# Substitutions in a minibinder against a YgiT-type zinc finger protein

A tryptophan in a loop was the most distinctive residue of this site on the YgiT-type zinc finger protein. Near it lay a strand carrying a glutamate and a tyrosine, and the site extended onto a helical surface. The binder was a 65-residue minibinder. All structures and binding outcomes described here were computed, not measured.

Target sequence: MQRKRKNMMDTCIWCKNSKLRDGETDIEVNIAGEVVIFPGIKCKICPECGEKYYDADSEQQKHIDEITHRLHTHYKSLHLRRKLSRSGDSLLLRIPRDVEREYGLNENIEVEISAYDKKKIIIEVV

Starting binder sequence: QRFYYYSGRFAKSLAAQVLKKLKRPGSVEVEIAGKTYRLEVTKEQLEFAREYPDLPMEFVSFLNQ

Structure prediction before any mutation:
């Protein structure tokens, strides 16, 4: 099956008759609470709805995608799966050694525990 | 299928449909803005979409490889 190379490049796929304009934008990526900003990224912009379109084959886009993937892979290497343990009436979570080392945790450190969206528990070093 | 120009809205729709329709690696059809796309999604690509649902643009980039 032949790939379409250009038909959507000049016209907004949502507004249909709106011709895209050349422009630049800052791209903000949030990776596990770390904000990375890529300034001055070339794109095409729909003047009607503001939607921005990026050329997948551009050198800038390839670098952005690679950097973003590397950062997520790095933070995923710190995301370990652990089974909760029970001790009497309490559940225990053993801090993985990789997290312990990365955050300099030991038995003298105090943490604050808070809930986030019923699926996440945030532990902050005080 | 190769995506040459795409937007954040396009990428979100694509990723959401793949995750909804595809339970294991294989073929899926998605429809975006009235156009149908046929995709072959590998195990690694599907795992990426599941693990990084907030990175739809990077998912599309991975599909292009």
């Amino acid at each position: 099956m032949q790939r379409k190379r250009k038909n959507m490049m000049d016209t907004c796929i949502w507004c249909k008759n709106s011709k895209l304009r050349d422009g630049e934008t800052d791209i903000e990526v949030n990776i596990a609470g770390e904000v990375v900003i890529f300034p001055g990224i070339k794109c095409k912009i729909c003047p009607e709805c503001g939607e921005k379109y990026y050329d997948a084959d551009s050198e800038q886009q390839k670098h952005i995608d690679e950097i973003t993937h590397r950062l997520h892979t790095h933070y995923k290497s710190l995301h370990l799966r652990r089974k909760l343990s029970r001790s009497g009436d309490s559940l225990l979570l053993r801090i993985p050694r990789d997290v312990e080392r990365e955050y300099g945790l030991n038995e003298n450190i105090e943490v604050e525990i808070s809930a986030y969206d019923k699926k996440k528990i945030i532990i902050e070093v005080v | 299928q190769r995506f040459y120009y795409y937007s954040g809205r396009f990428a979100k729709s694509l990723a959401a449909q793949v995750l909804k329709k595809l339970k294991r690696p294989g073929s899926v059809e998605v429809e975006i803005a009235g156009k149908t796309y046929r995709l072959e999604v590998t195990k690694e690509q599907l795992e990426f979409a599941r693990e990084y649902p907030d990175l739809p643009m990077e998912f599309v980039s991975f599909l292009n490889q």

Each design was made from the baseline, meaning the best design up to that point, and compared with it.

## R9K

Binder R9, in the first helix, lay against the target's tryptophan, W14, and hydrogen-bonded through its backbone to target E51. With lysine in its place, the binder was predicted to bind far more loosely, and the substitution was dropped.

No reliable bound structure emerged. Lysine keeps the charge but lacks arginine's flat guanidinium group, which may be what suited the tryptophan ring.

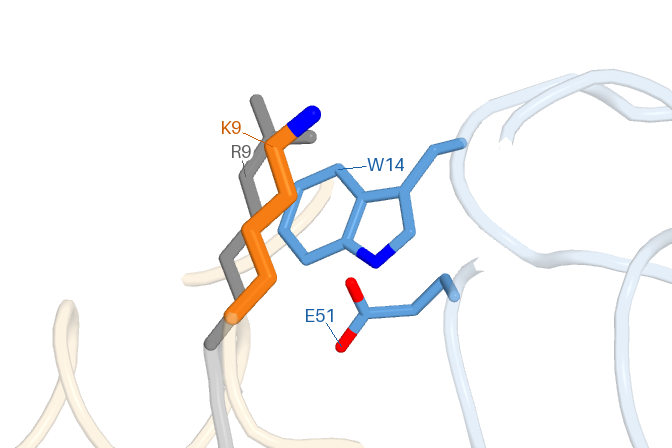
R9K beside target W14 and E51, with the old side chain in gray, the new one in orange and target residues in blue. In every panel, a dashed line is a polar contact in that particular model; only those that persist from model to model count as bonds in the text.

## Y4D

Binder Y4, in the N-terminal loop, rested on target R5 and shared a backbone hydrogen bond with target A56. Aspartate was predicted to benefit binding, and this design became the baseline.

D4 kept the backbone bond and lay against target K6. Elsewhere, binder F48 gained contact with target H72 as binder L55 lost it. The target's basic N-terminal stretch probably welcomed a negative charge, enough to offset the nearby target D57.

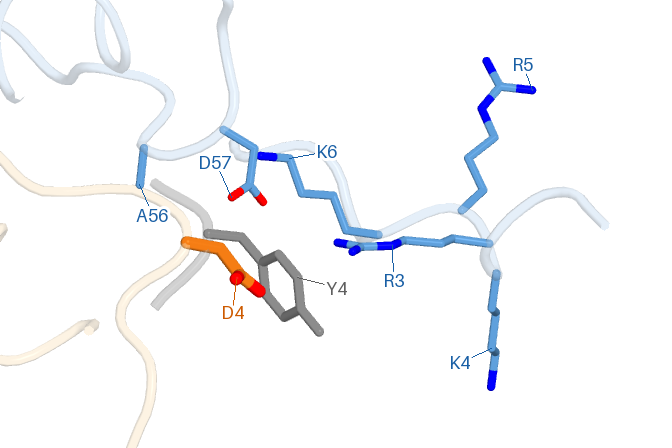
Y4D among target R5, K6, A56 and D57.

## G8E

Binder G8, in the first helix, made a backbone hydrogen bond to target E51. Glutamate did not appreciably alter the predicted association, so the baseline stood.

E8 only grazed target E51 and K52, and the hydrogen bond was gone. The position seemed to tolerate a side chain without gaining from it.

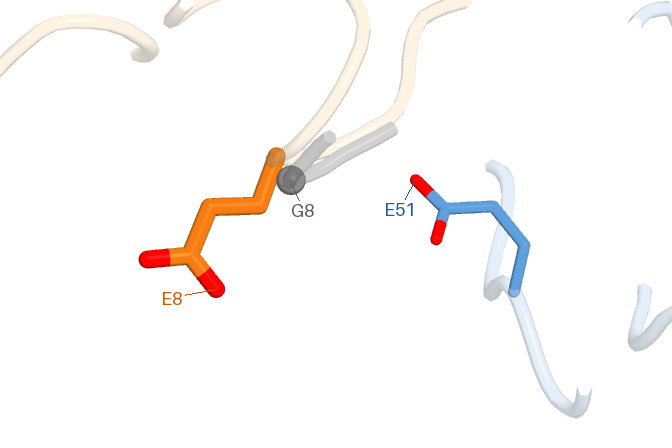
G8E next to target E51.

## D4Y and K35E

Binder D4 touched target K6 and bonded to the backbone of target A56, while binder K35, in the second strand, had no lasting target contact. The baseline was predicted to be the better binder and was retained.

The restored Y4 lay against target D57 without the A56 bond, binder Y5 reached target K44, and E35 stayed clear of the target. Undoing Y4D plausibly explained the loss, though K35E could have contributed.

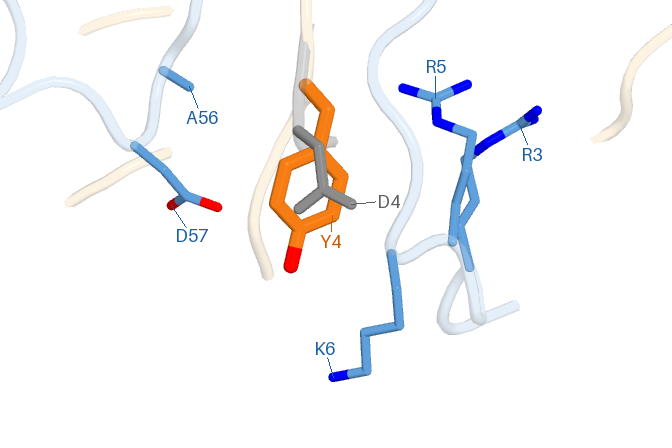
D4Y among target R5, K6, A56 and D57.

## N64F

Binder N64, at the end of the third helix, brushed target A56. With phenylalanine there, the binder was expected to bind more loosely, and the design was set aside.

F64 found no stable partner. Elsewhere, binder E51 formed a salt bridge with target K76, and binder F62 met target H69. These contacts did not explain the decline.

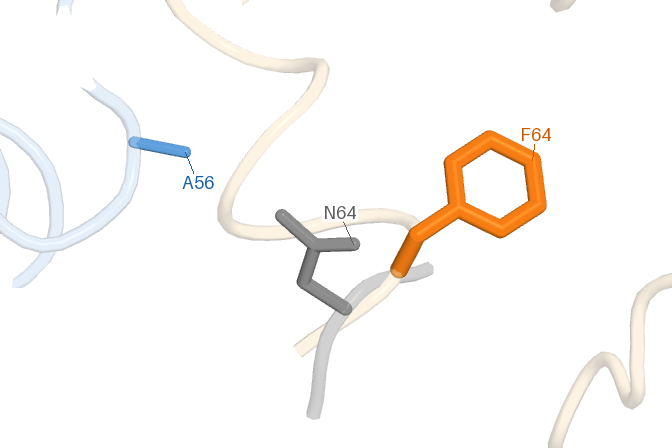
N64F near target A56.

## R9Y and I32K

Binder R9 contacted target W14 and E51, and binder I32, in the first strand, lightly touched W14. The pair was predicted to be highly detrimental and was discarded.

The complex could not be modelled with confidence. Removing the arginine and putting a charge in place of a hydrophobic neighbor may each have disturbed the fit around W14.

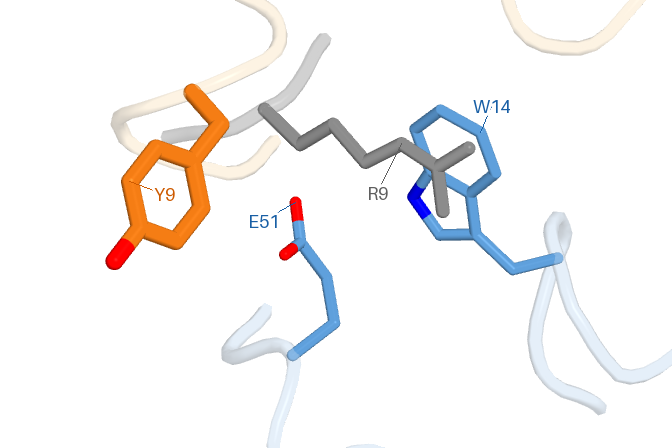
R9Y beside target W14 and E51.

## F10Y

Binder F10, in the first helix, made glancing contact with target I13, W14 and E51. Tyrosine greatly weakened the predicted association and was not kept.

Y10 settled against I13 alone. The added hydroxyl may have been hard to accommodate in nonpolar surroundings, but the contacts did not account for so large a loss.

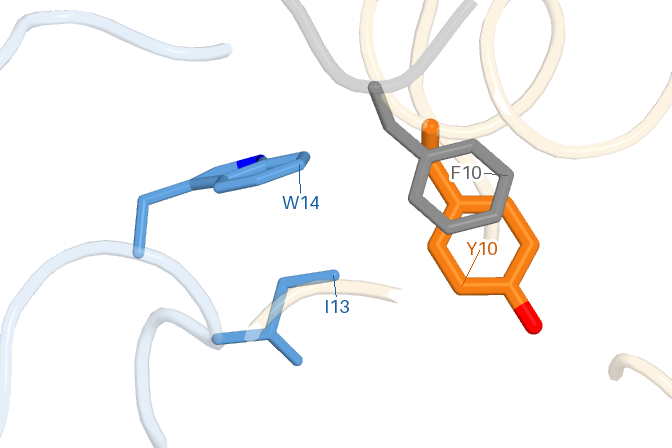
F10Y near target I13 and W14.

## Y5M and L55N

Binder Y5 lay against target M9, Y54 and D55, and binder L55, in a later loop, against target I31. The new design was predicted to outperform the baseline and replaced it.

M5 kept the tyrosine's partners and added target M8 and Y53, while N55 hydrogen-bonded to the backbone of target N30. Flexible methionine may have fitted the surface more closely, and the amide supplied a bond that leucine's side chain cannot make. Neither substitution was tested alone.

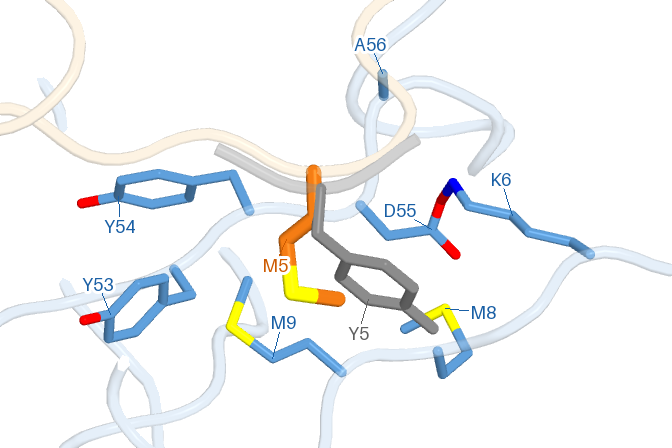
Y5M among target M8, M9, Y53, Y54 and D55.

## S7F and E58T

Binder S7, just before the first helix, hydrogen-bonded to target E51 and nestled against it and Y53. Binder E58, in the third helix, touched target V29 and T68. With both substitutions, predicted binding was far looser, so neither was kept.

No dependable binding mode was found. Phenylalanine removes the hydroxyl and probably crowded a tight spot, although E58T may have shared the blame.

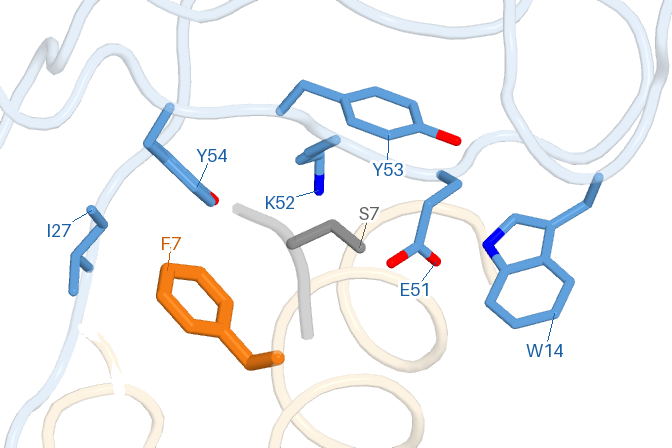
S7F, laid onto the earlier design's pose, among target W14, E51, Y53 and their neighbors.

## S7N

Binder S7, with its bond to target E51 and contact with Y53, was here replaced on its own. Asparagine was predicted to harm binding severely, and serine stayed.

N7 still touched E51 and Y53 but hydrogen-bonded to target W14 instead. Polarity alone seemed insufficient, and the position probably needed serine's small size and its bond to E51.

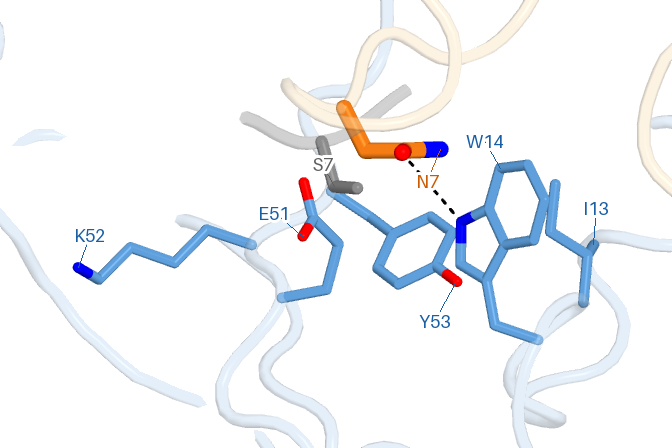
S7N among target W14, E51 and Y53.

## F3I and M57L

Binder F3, in the N-terminal loop, grazed target A56, and binder M57, in the third helix, rested on target Y54. Together the substitutions weakened the predicted association and were dropped.

I3 and L57 had the same partners as before, so the contacts offered no explanation. Branched leucine may have fitted the tyrosine ring less well than methionine, but its effect was not isolated.

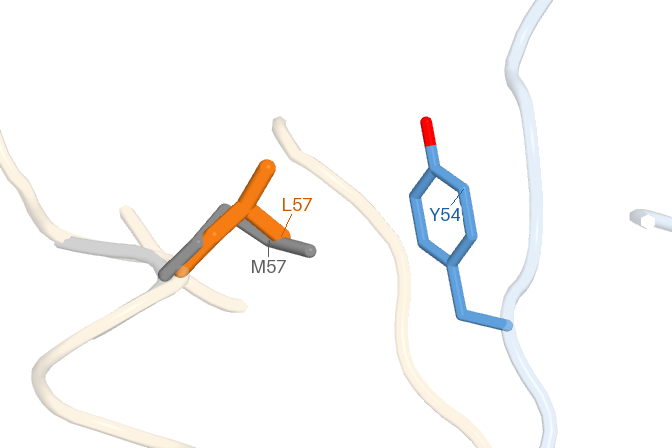
M57L against target Y54.

## D4V and F48E

Binder D4 bonded to the backbone of target A56, close to target D57, and binder F48, in the second helix, leaned on target H72. The baseline was predicted to be by far the better binder and remained in place.

The design yielded no trustworthy complex. It gave up both a negative charge near the target's basic stretch and an aromatic contact with the histidine, and either loss could have mattered.

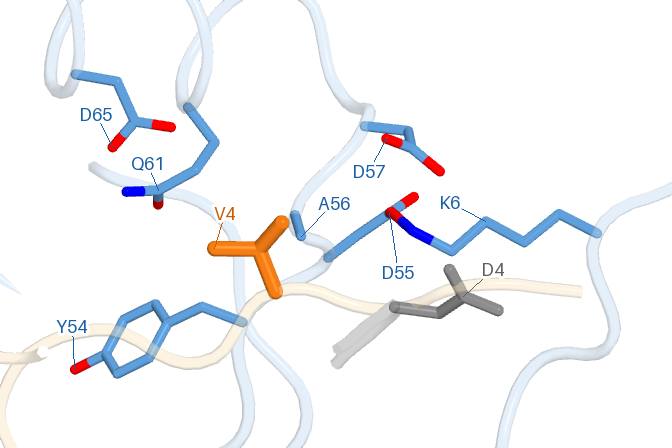
D4V, laid onto the earlier design's pose, near target K6, A56 and D57.

## F3H and Y6F

Binder F3 skimmed target A56, while binder Y6 touched A56 and shared a backbone hydrogen bond with target Y54. The resulting binder was predicted to bind more loosely and was not adopted.

H3 had no consistent contact. F6 kept the backbone bond and lay against target Y54, A56 and Q61. Binder M5, F48 and S61 gained packing against target K44, I31 and D65, respectively, but binder R2 lost its salt bridge to target D57. That loss may have outweighed the gains.

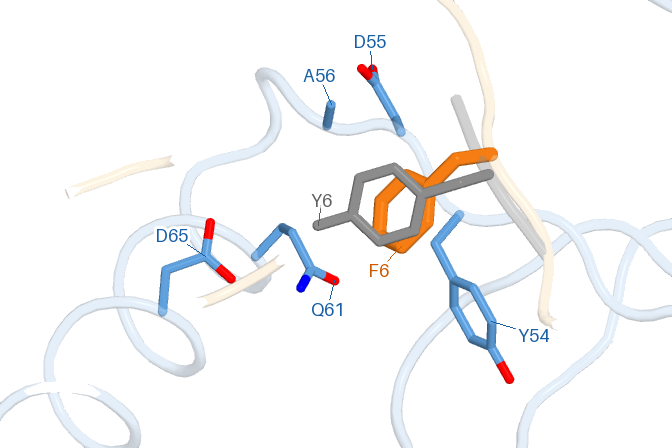
Y6F among target Y54, A56 and Q61.

## G8R and R9Q

Binder G8 and R9 both hydrogen-bonded to target E51 through their backbones, and R9 also lay on target W14. The pair was predicted to be strongly detrimental and went no further.

Both backbone bonds survived, and Q9 touched W14 and E51. Binder F48 gained target I31, while binder Y52 lost target H72. As with lysine and tyrosine at position 9, the missing guanidinium was a likely cause, though G8R was not tested separately.

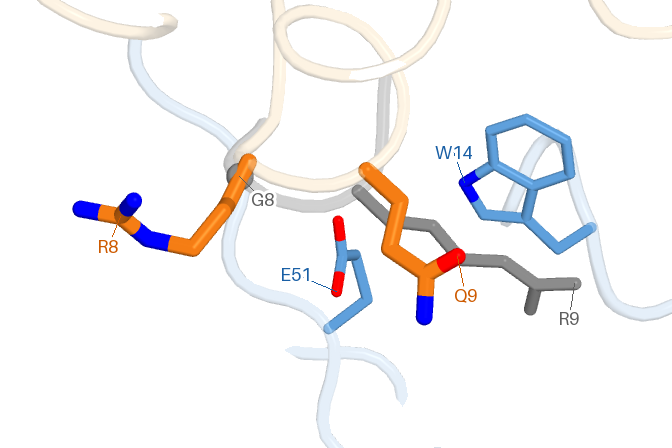
G8R and R9Q beside target W14 and E51.

## N64W

Binder N64 had only its faint contact with target A56. Tryptophan sharply weakened the predicted association, and the baseline was unchanged.

W64 made no lasting target contact, while binder Y6 picked up target Q61. As with phenylalanine, the contacts left the result unexplained, though a large ring may be a poor fit for this helix end.

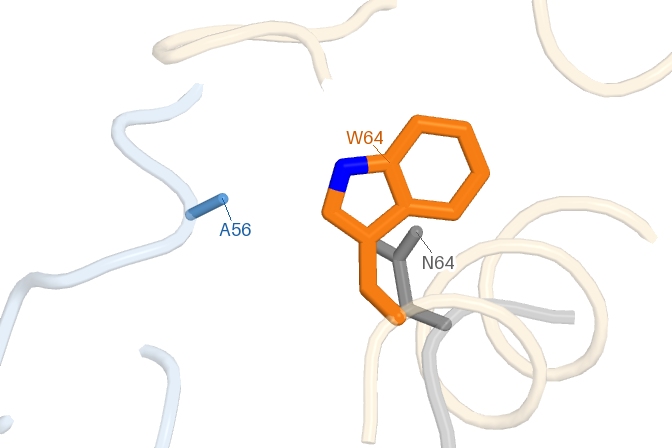
N64W near target A56.

## G8E and Y52N

Binder G8 made its backbone bond to target E51, and binder Y52, in the loop after the second helix, touched target I31, A32 and H72. This design was predicted to outperform the baseline, and both substitutions were kept.

E8 again only grazed target E51 and K52, and N52 retained just H72. Binder M5, R9 and N55 gained target K44, E51 and H72, respectively, while binder Y6 lost target A56 and binder E58 lost target V29. G8E had been neutral on an earlier baseline, which suggested that the smaller N52 let the binder settle differently, although a joint effect remained possible.

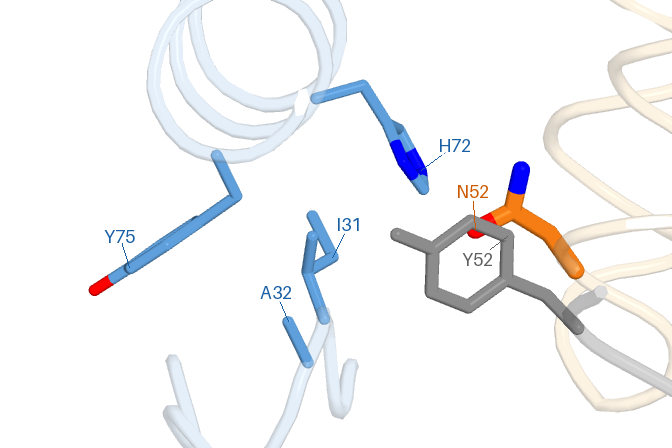
Y52N among target I31, A32 and H72.

## The final design and what the predictions favored

The best design carried Y4D, Y5M, G8E, Y52N and L55N. It was predicted to bind far better than the starting design, with a confidently modelled interface.

Final binder sequence: QRFDMYSERFAKSLAAQVLKKLKRPGSVEVEIAGKTYRLEVTKEQLEFARENPDNPMEFVSFLNQ

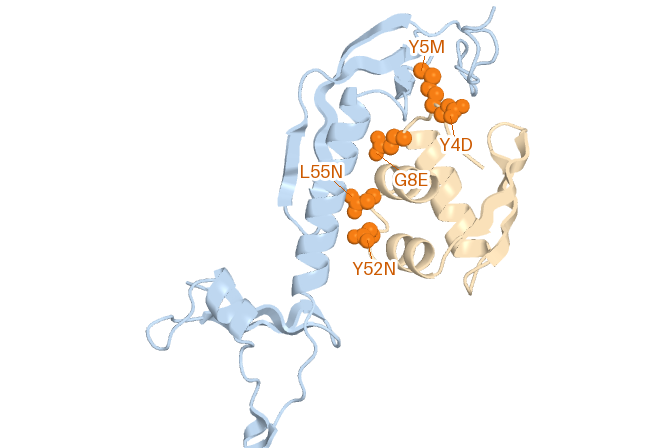
The final complex, with the target in pale blue, the binder in pale orange and side chains that differ from the start as orange spheres.

Around target W14 and E51, the predictions favored a small hydroxyl at binder position 7, arginine at 9 and phenylalanine at 10, with nonpolar binder I32 and A33 also covering the tryptophan. Even conservative substitutions at 7, 9 and 10 were predicted to be very costly.

Along target Y53 to D57, the favored binder made backbone hydrogen bonds from positions 4 and 6 and a salt bridge from R2. It had an acidic side chain at 4 near target K6, and methionines at 5 and 57 against the target's tyrosines. Toward target H72 and N30, it paired aromatic F48 with small amides at 52 and 55, while binder E58 touched target T68 and S61 bonded to target D65. Support for positions 5, 48, 52, 55 and 57 came only from paired substitutions.

The predictions argued against enlarging binder S7, replacing R9, adding a hydroxyl to F10 or placing a large aromatic side chain at position 64.